# Redesigning a nanobody against a nuclear transport factor 2 family protein

The target is a nuclear transport factor 2 family protein from Actinomycetota, possibly a single domain of it.

Target sequence: MTVESTALQDQLDIMRLHHRYAWCLDHRDWSGLAGCFVDDAVVDYGTLGGDLVGAATVADFCRSVLEGLDASQHLIGNTMADVDGDEATATCYFQAQHVFVSDNGANTYLVAGTYTDQLRRVSDGWRIVRRTLTPMWRDGNAGVFAEAAARLAART

Starting nanobody, numbered sequentially: QVQLVETGGGLVQPGGSLRLSCAASGFTFKDVDFGWARQVPGKGLEWVSYIFRKGLTDYQDSVKGRFTISRDNAKSTVYLQMNSLKPEDTAVYYCATWGFIAGSGKPIHSWGQGTQVTVSS

In silico complex, binder last:
């Protein structure tokens, strides 16, 4: 394998990591979501969620926000990555739609922004070591999160 | 036991102001989000304002510029300052919270009992 071939593969693998993250969220695959991160990863959801430490904690947080929704869809695009050996930095845009159907206002809430990632190559691919979410704009009824949380709490 | 207690409702003239308070207890206040919803009798709830645990705010279009939500972590209290009130703001206003318990990831969700706001000449 040439240096040029490895560089192209790394770009593709990081893009697929971003896509796998979104897929896991929207299909409620919490173990797969945790597998996108190193075990001691740090995720800063900024003003939306604060700092989370640990892949399992990230998965638990995302479950608490998303599992009660009727649907979610995270679209990831514009991945740019700078690879340096077994470490990389990457940025991407996201748009995340959240749906809860009710009579209590609009049924959707969109959050749009960027992820800024520090990545590490592990034995079977790339993993997120640190992620920062920076919101850019949002639209809709954030009450969908409260409704989803109520639904999830009622199952216990 | 999670509890939310609203105060500050009442009767006010159009163009007037009220400040609602929501005192919270039974959980770690700084780790959860809050919002205000309102209900006209015989109609559904509508969310009017919310504040995330780190202070980000958002508002329904009909109250933007007139209502301001805030939180005081030291007093475990959420506020809704309502200015330039209109008759269509008449409703029972409910405080709500949601989030998860640190460590377990178990969701938190609770409503207050509500406080009546009446805007009438």
């Amino acid at each position: 394998m040439t240096v040029e071939s490895t560089a192209l593969q790394d770009q593709l693998d990081i893009m697929r990591l971003h896509h796998r993250y979104a897929w896991c969220l929207d299909h409620r695959d919490w173990s797969g979501l945790a597998g996108c991160f190193v075990d001691d990863a740090v995720v800063d959801y900024g003003t939306l969620g604060g700092d989370l430490v640990g892949a399992a904690t990230v998965a638990d947080f995302c479950r608490s926000v998303l599992e009660g929704l009727d649907a979610s869809q995270h679209l990831i695009g514009n991945t740019m990555a700078d690879v340096d050996g077994d470490e990389a930095t990457a940025t991407c845009y996201f748009q995340a739609q959240h749906v809860f159907v009710s009579d209590n206002g609009a049924n959707t809430y969109l959050v749009a922004g960027t992820y800024t990632d520090q990545l590490r190559r592990v034995s079977d691919g790339w993993r997120i070591v640190r992620r920062t979410l920076t919101p850019m704009w949002r639209d809709g009824n954030a009450g969908v999160f409260a409704e989803a949380a109520a639904r999830l709490a009622a199952r216990t | 036991q999670v509890q939310l207690v609203e105060t500050g409702g009442g009767l006010v003239q159009p163009g007037g102001s009220l400040r609602l308070s929501c005192a919270a207890s039974g959980f770690t206040f700084k780790d959860v989000d809050f919002g205000w919803a309102r209900q006209v009798p015989g109609k559904g709830l509508e969310w009017v304002s919310y504040i995330f645990r780190k202070g980000l705010t958002d508002y329904q279009d009909s109250v933007k510029g007139r209502f301001t939500i805030s939180r005081d972590n030291a007093k475990s209290t959420v506020y809704l300052q309502m200015n330039s009130l209109k008759p269509e703001d008449t409703a029972v206003y409910y405080c709500a919270t949601w989030g998860f318990i640190a460590g377990s990831g178990k969701p938190i969700h609770s409503w207050g009992q509500g406080t009546q706001v009446t805007v009438s000449s």

All structures and binding outcomes here are computer predictions, not measurements.

## Trial 1: D58W and K106L

Relative to the starting design, D58W with K106L seemed to strongly disfavor complex formation in the model. D58, in CDR2, had formed a salt bridge with target R138, while K106, in CDR3, only grazed target T156. The variant could not be placed reliably. Trading a charge pair for a bulky ring is a plausible cause.

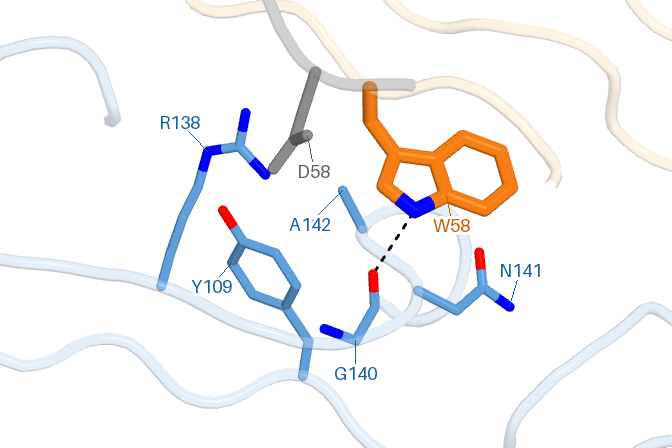
D58W near target Y109, R138 and N141, with the old side chain gray, the new one orange and target residues blue. These views use one predicted model apiece and draw its polar contacts as dashes; some don't hold up in repeat predictions, and the text doesn't count them.

## Trial 2: K106N and H109K

Predicted affinity after K106N and H109K was sharply reduced, again with no dependable binding pose. H109, in CDR3, had rested against target A149 and A150. Those helical alanines offer a lysine no charge partner, though the loss of K106 could also have mattered.

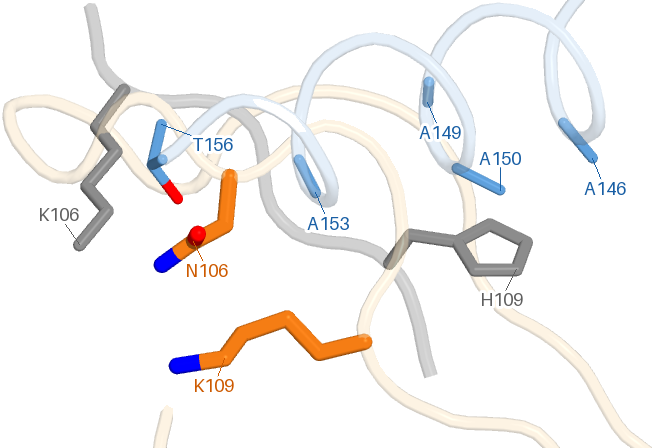
H109K and K106N, overlaid on the earlier design's pose, near target A149, A150 and T156.

## Trial 3: K54G and F100Y

The variant with K54G and F100Y was predicted to bind far better and became the baseline. K54 had leaned against target T47 and G50. Now G54, G55 and L56 all made backbone-to-backbone hydrogen bonds with target T47, suggesting that removing the long lysine let CDR2 settle against this loop. In CDR3, Y100 kept the phenylalanine's contacts with target F61 and S64. Either replacement may have contributed.

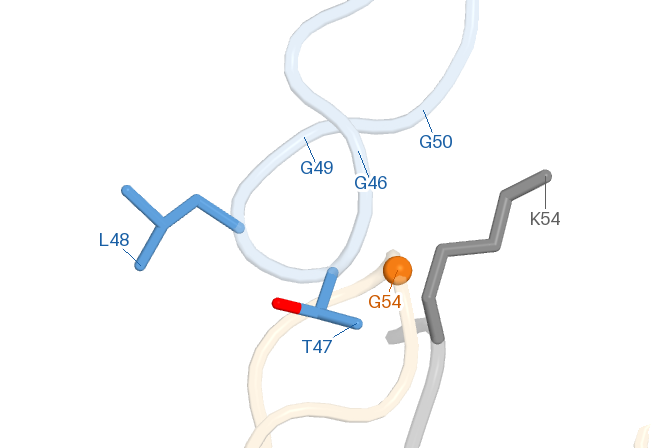
K54G beside target T47, L48 and G50.

## Trial 4: Y50R and D58E

When modeled together, Y50R and D58E appeared to impair binding. Y50, in CDR2, had lain against target A142 and G143 and hydrogen-bonded to N141 and the G143 backbone. Arginine kept only a contact with G143. Glutamate preserved D58's charge but lost both its salt bridge with target R138 and its hydrogen bond to target Y109, so length may matter here. The binder's framework residue W47 also lost its contacts.

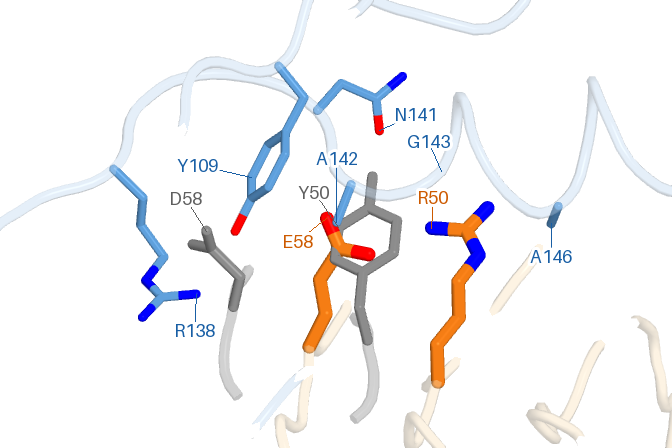
Y50R and D58E near target Y109, R138, N141 and G143.

## Trial 5: F52W and P107W

Following F52W and P107W, the nanobody was predicted to bind more weakly. F52, in CDR2, had nestled among target L48, A142 and F145, and tryptophan lost the A142 contact. In CDR3, W107 retained proline's contact with target L152 but exchanged A153 and T156 for R63 and S64. The larger rings may have fitted these sites less well.

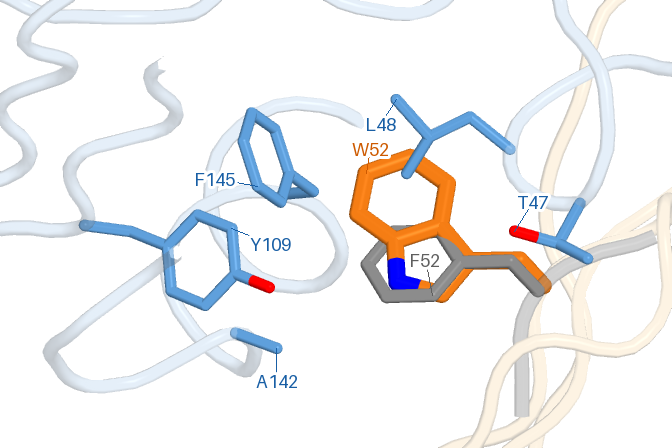
F52W among target L48, A142 and F145.

## Trial 6: L56Y and W98I

Against the baseline, L56Y with W98I heavily disfavored the modeled complex, leaving no trustworthy pose. L56 had sat against target T47, L48 and R138, and W98, in CDR3, had covered target A146 and A149. Tyrosine may have crowded the first site, or isoleucine may have left the second poorly covered.

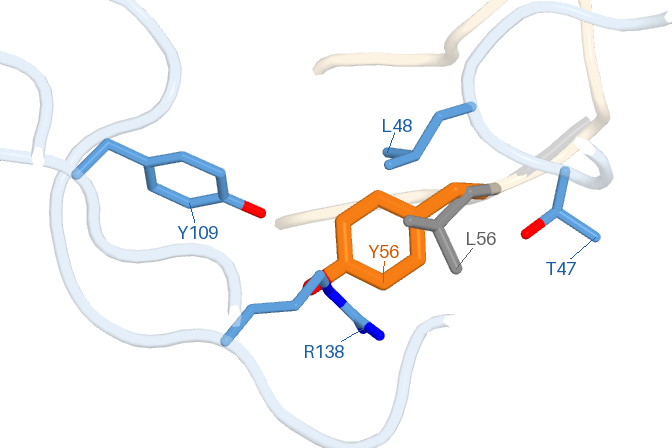
L56Y, overlaid on the earlier design's pose, near target T47, L48 and R138.

## Trial 7: G54S and G105P

Computed affinity after G54S and G105P was essentially unchanged, so the baseline stayed. Serine only brushed target T47, and all three CDR2 backbone bonds to that residue disappeared. In CDR3, P105 kept glycine's backbone hydrogen bond to target R63. New contacts, from W98 to target F145 and from K106 to target A153 and R155, may have compensated.

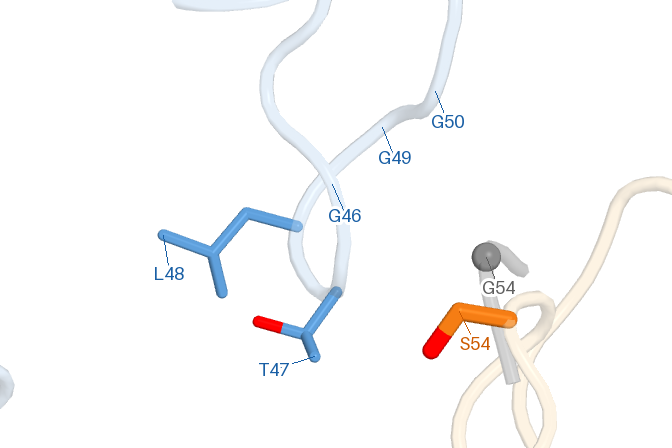
G54S beside target T47, L48 and G49.

## Trial 8: L56E and G99L

The variant with L56E and G99L probably bound much worse, according to the model. E56 kept leucine's side-chain contacts and added a salt bridge with target R138, but lost its backbone bond to target T47. Binder T57 and Y50 also lost hydrogen bonds. In CDR3, G99 had skimmed target S64, whereas L99 found no lasting contact and may have distorted the loop. The new charge pair evidently did not offset these changes.

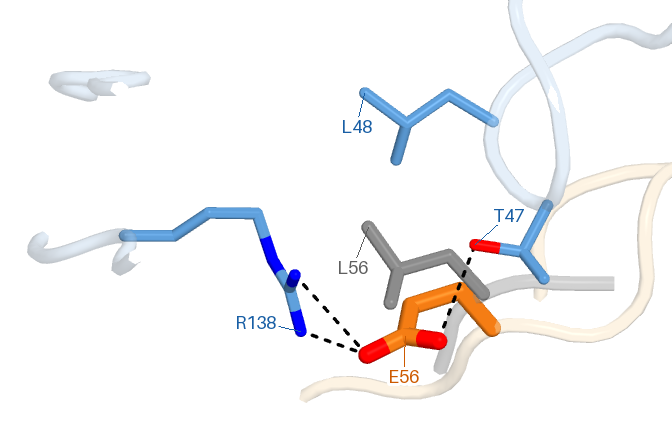
L56E near target T47, L48 and R138.

## Trial 9: Y50R and G105H

Modeled as a pair, Y50R and G105H appeared to impair binding severely, and no credible pose emerged. G105 had hydrogen-bonded to target R63 through its backbone, and Y50 had engaged target N141 through G143. This second setback involving Y50R hints that arginine substitutes poorly for the ring, although it was not tested alone.

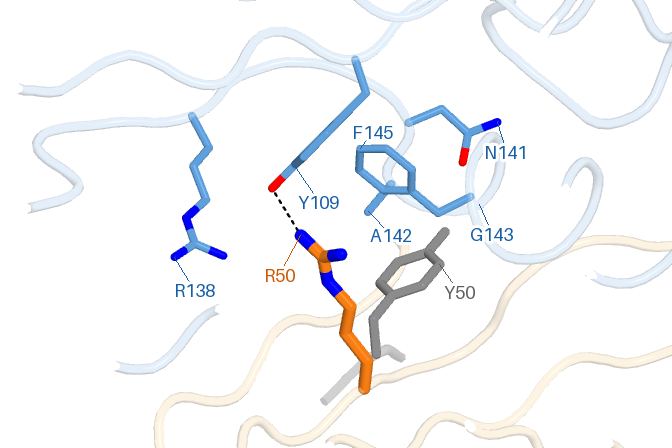
Y50R near target R138, N141, A142 and G143.

## Trial 10: Y50L, G55S and W98Y

Following Y50L, G55S and W98Y, predicted binding was much weaker. L50 touched target A142 and A146 but could not make tyrosine's side-chain hydrogen bonds, and W47 lost its bond to target E147. S55 preserved the backbone bond to target T47, while Y98 kept target A149 and swapped A146 for F145. The lost polar contacts are a possible explanation.

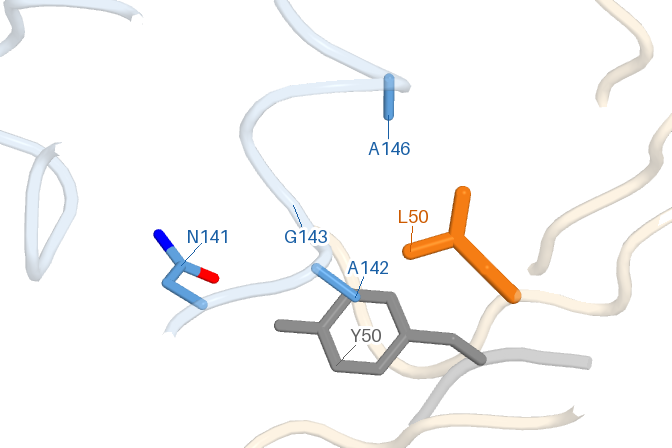
Y50L near target N141, A142, G143 and A146.

## Trial 11: A102V and H109F

Relative to the baseline, A102V with H109F seemed to favor the modeled complex, and both were carried forward. F109 gave up histidine's hydrogen bond to the target A146 backbone but stayed against A149 and A150. A nonpolar ring plausibly suits these methyl groups. Position 102, in CDR3, had no persistent contact before or after, though an indirect effect remains possible.

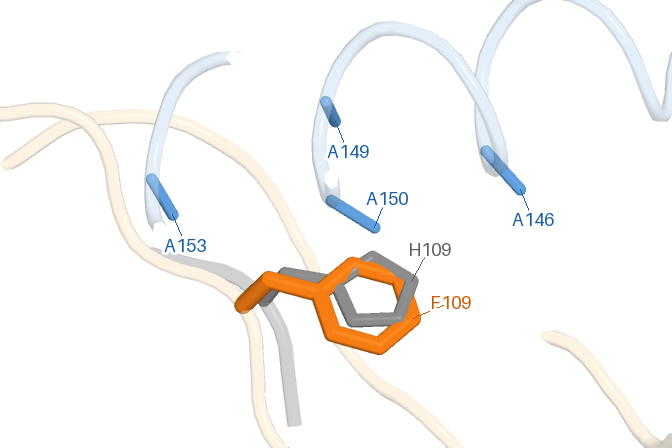
H109F against target A146, A149, A150 and A153.

## Trial 12: D33N, I101D and P107D

Predicted affinity improved after D33N, I101D and P107D, making this the new baseline. D107 replaced proline's contact with target L152 with a salt bridge to target R63. Position 33, in CDR1, still only grazed target L48, and position 101, in CDR3, stayed out of steady contact. Meanwhile, R53 gained hydrogen bonds to the backbone of target G49 and D51, and G54 gained one to L48. The salt bridge is an appealing explanation, but CDR2 may have contributed too.

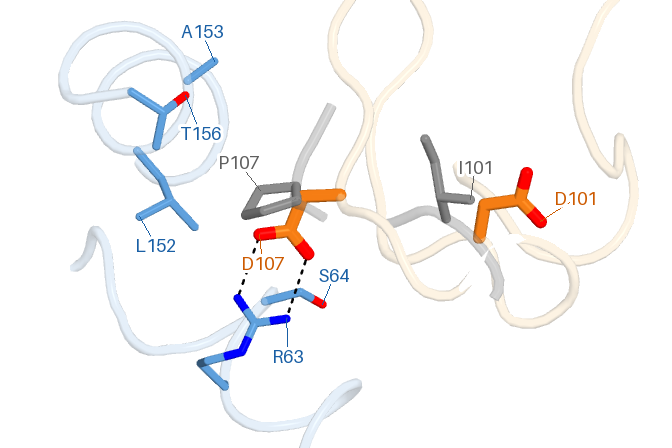
P107D and I101D, with target R63, S64 and L152.

## Trial 13: R53Y and Y100F

The variant with R53Y and Y100F was expected to bind far worse. Y53 kept the bond to target G49 and added contacts with G50 and F61, but lost arginine's bond to the D51 backbone. F100 still lay against target D60 and F61 but lacked the hydroxyl that had bonded to D60. G54 also lost its bond to target L48. Extra ring contact apparently could not replace these hydrogen bonds.

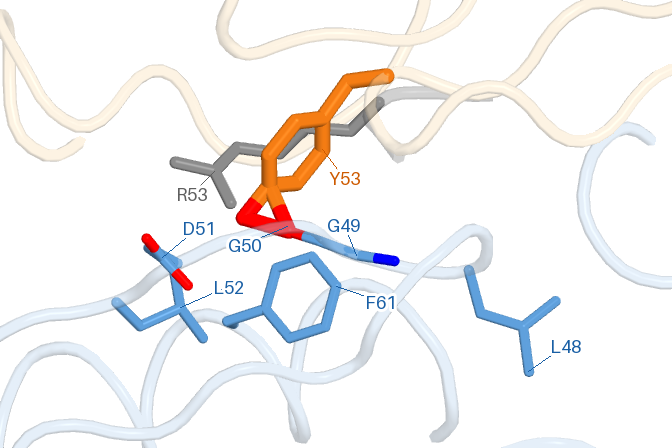
R53Y near target G49, G50, D51 and F61.

## Trial 14: F52G, G54A and G55S

In the model, F52G, G54A and G55S together appeared to impair binding. Removing the F52 ring erased its contacts with target L48, A142 and F145. A54 touched target T47 and G49, and S55 brushed T47, but neither kept glycine's backbone bonds. The emptied hydrophobic site and the looser loop could both have hurt.

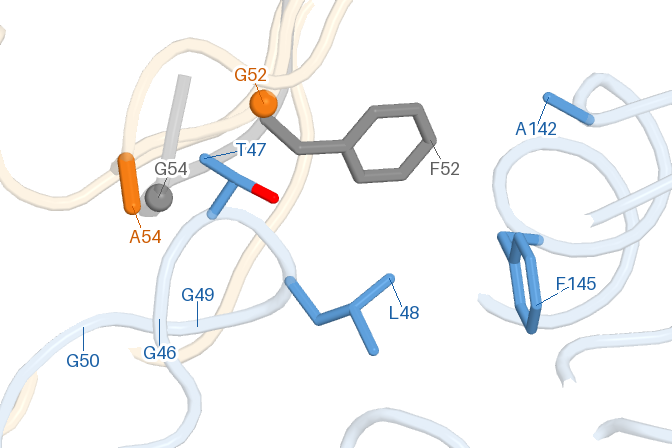
G54A and F52G near target T47, L48, A142 and F145.

## Trial 15: G55N and W98Y

Following G55N and W98Y, the nanobody was predicted to bind about as strongly as before, and the baseline stayed. N55 kept the backbone bond to target T47, while Y98 preserved tryptophan's contacts with target A146 and A149 and added F145. Tolerance of W98Y here points toward Y50L or G55S as the problem in trial 10.

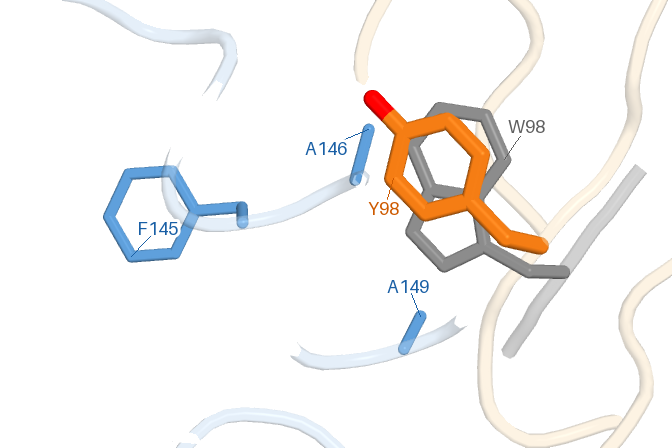
W98Y against target F145, A146 and A149.

## The final design

The best design came from trial 12. It carried D33N, K54G, F100Y, I101D, A102V, P107D and H109F, and was predicted to bind far better than the starting nanobody, with a confidently modeled interface.

Final sequence: QVQLVETGGGLVQPGGSLRLSCAASGFTFKDVNFGWARQVPGKGLEWVSYIFRGGLTDYQDSVKGRFTISRDNAKSTVYLQMNSLKPEDTAVYYCATWGYDVGSGKDIFSWGQGTQVTVSS

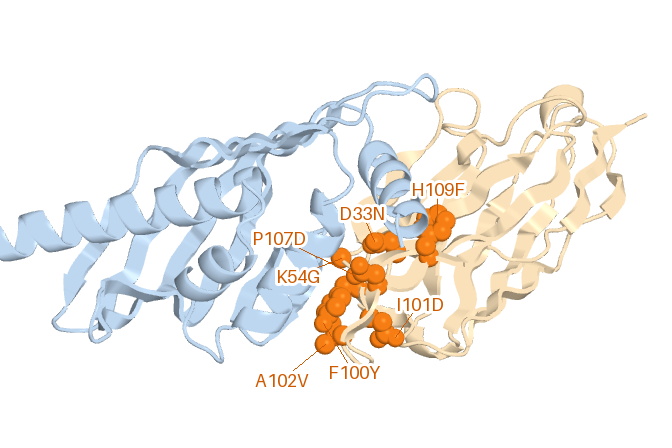
The final complex, with the target pale blue, the binder pale orange and side chains that differ from the start as orange spheres.

## What this target wants

The predictions favor a CDR2 that hugs the target's T47 to D51 stretch. Binder G54, G55 and L56 supplied backbone hydrogen bonds, R53 bonded to target backbone atoms, and F52 and L56 provided hydrophobic contact. Serine at 54 and asparagine at 55 were tolerated alongside other replacements.

Along the target's alanine-rich helix, the predictions favor aromatic side chains: binder W47, Y50, tryptophan or tyrosine at 98, and F109. On the helix carrying target D60, F61 and R63, they favor a ring with a hydroxyl at binder position 100 and an acid at 107. Aspartate remained the preferred residue at 58, although it ended up contacting target A142 rather than R138.

Since every trial combined replacements, the warnings are tentative. The predictions argue against arginine or leucine at binder position 50, tryptophan or glycine at 52, tyrosine at 53, tyrosine or glutamate at 56, tryptophan or glutamate at 58, isoleucine at 98 and lysine at 109.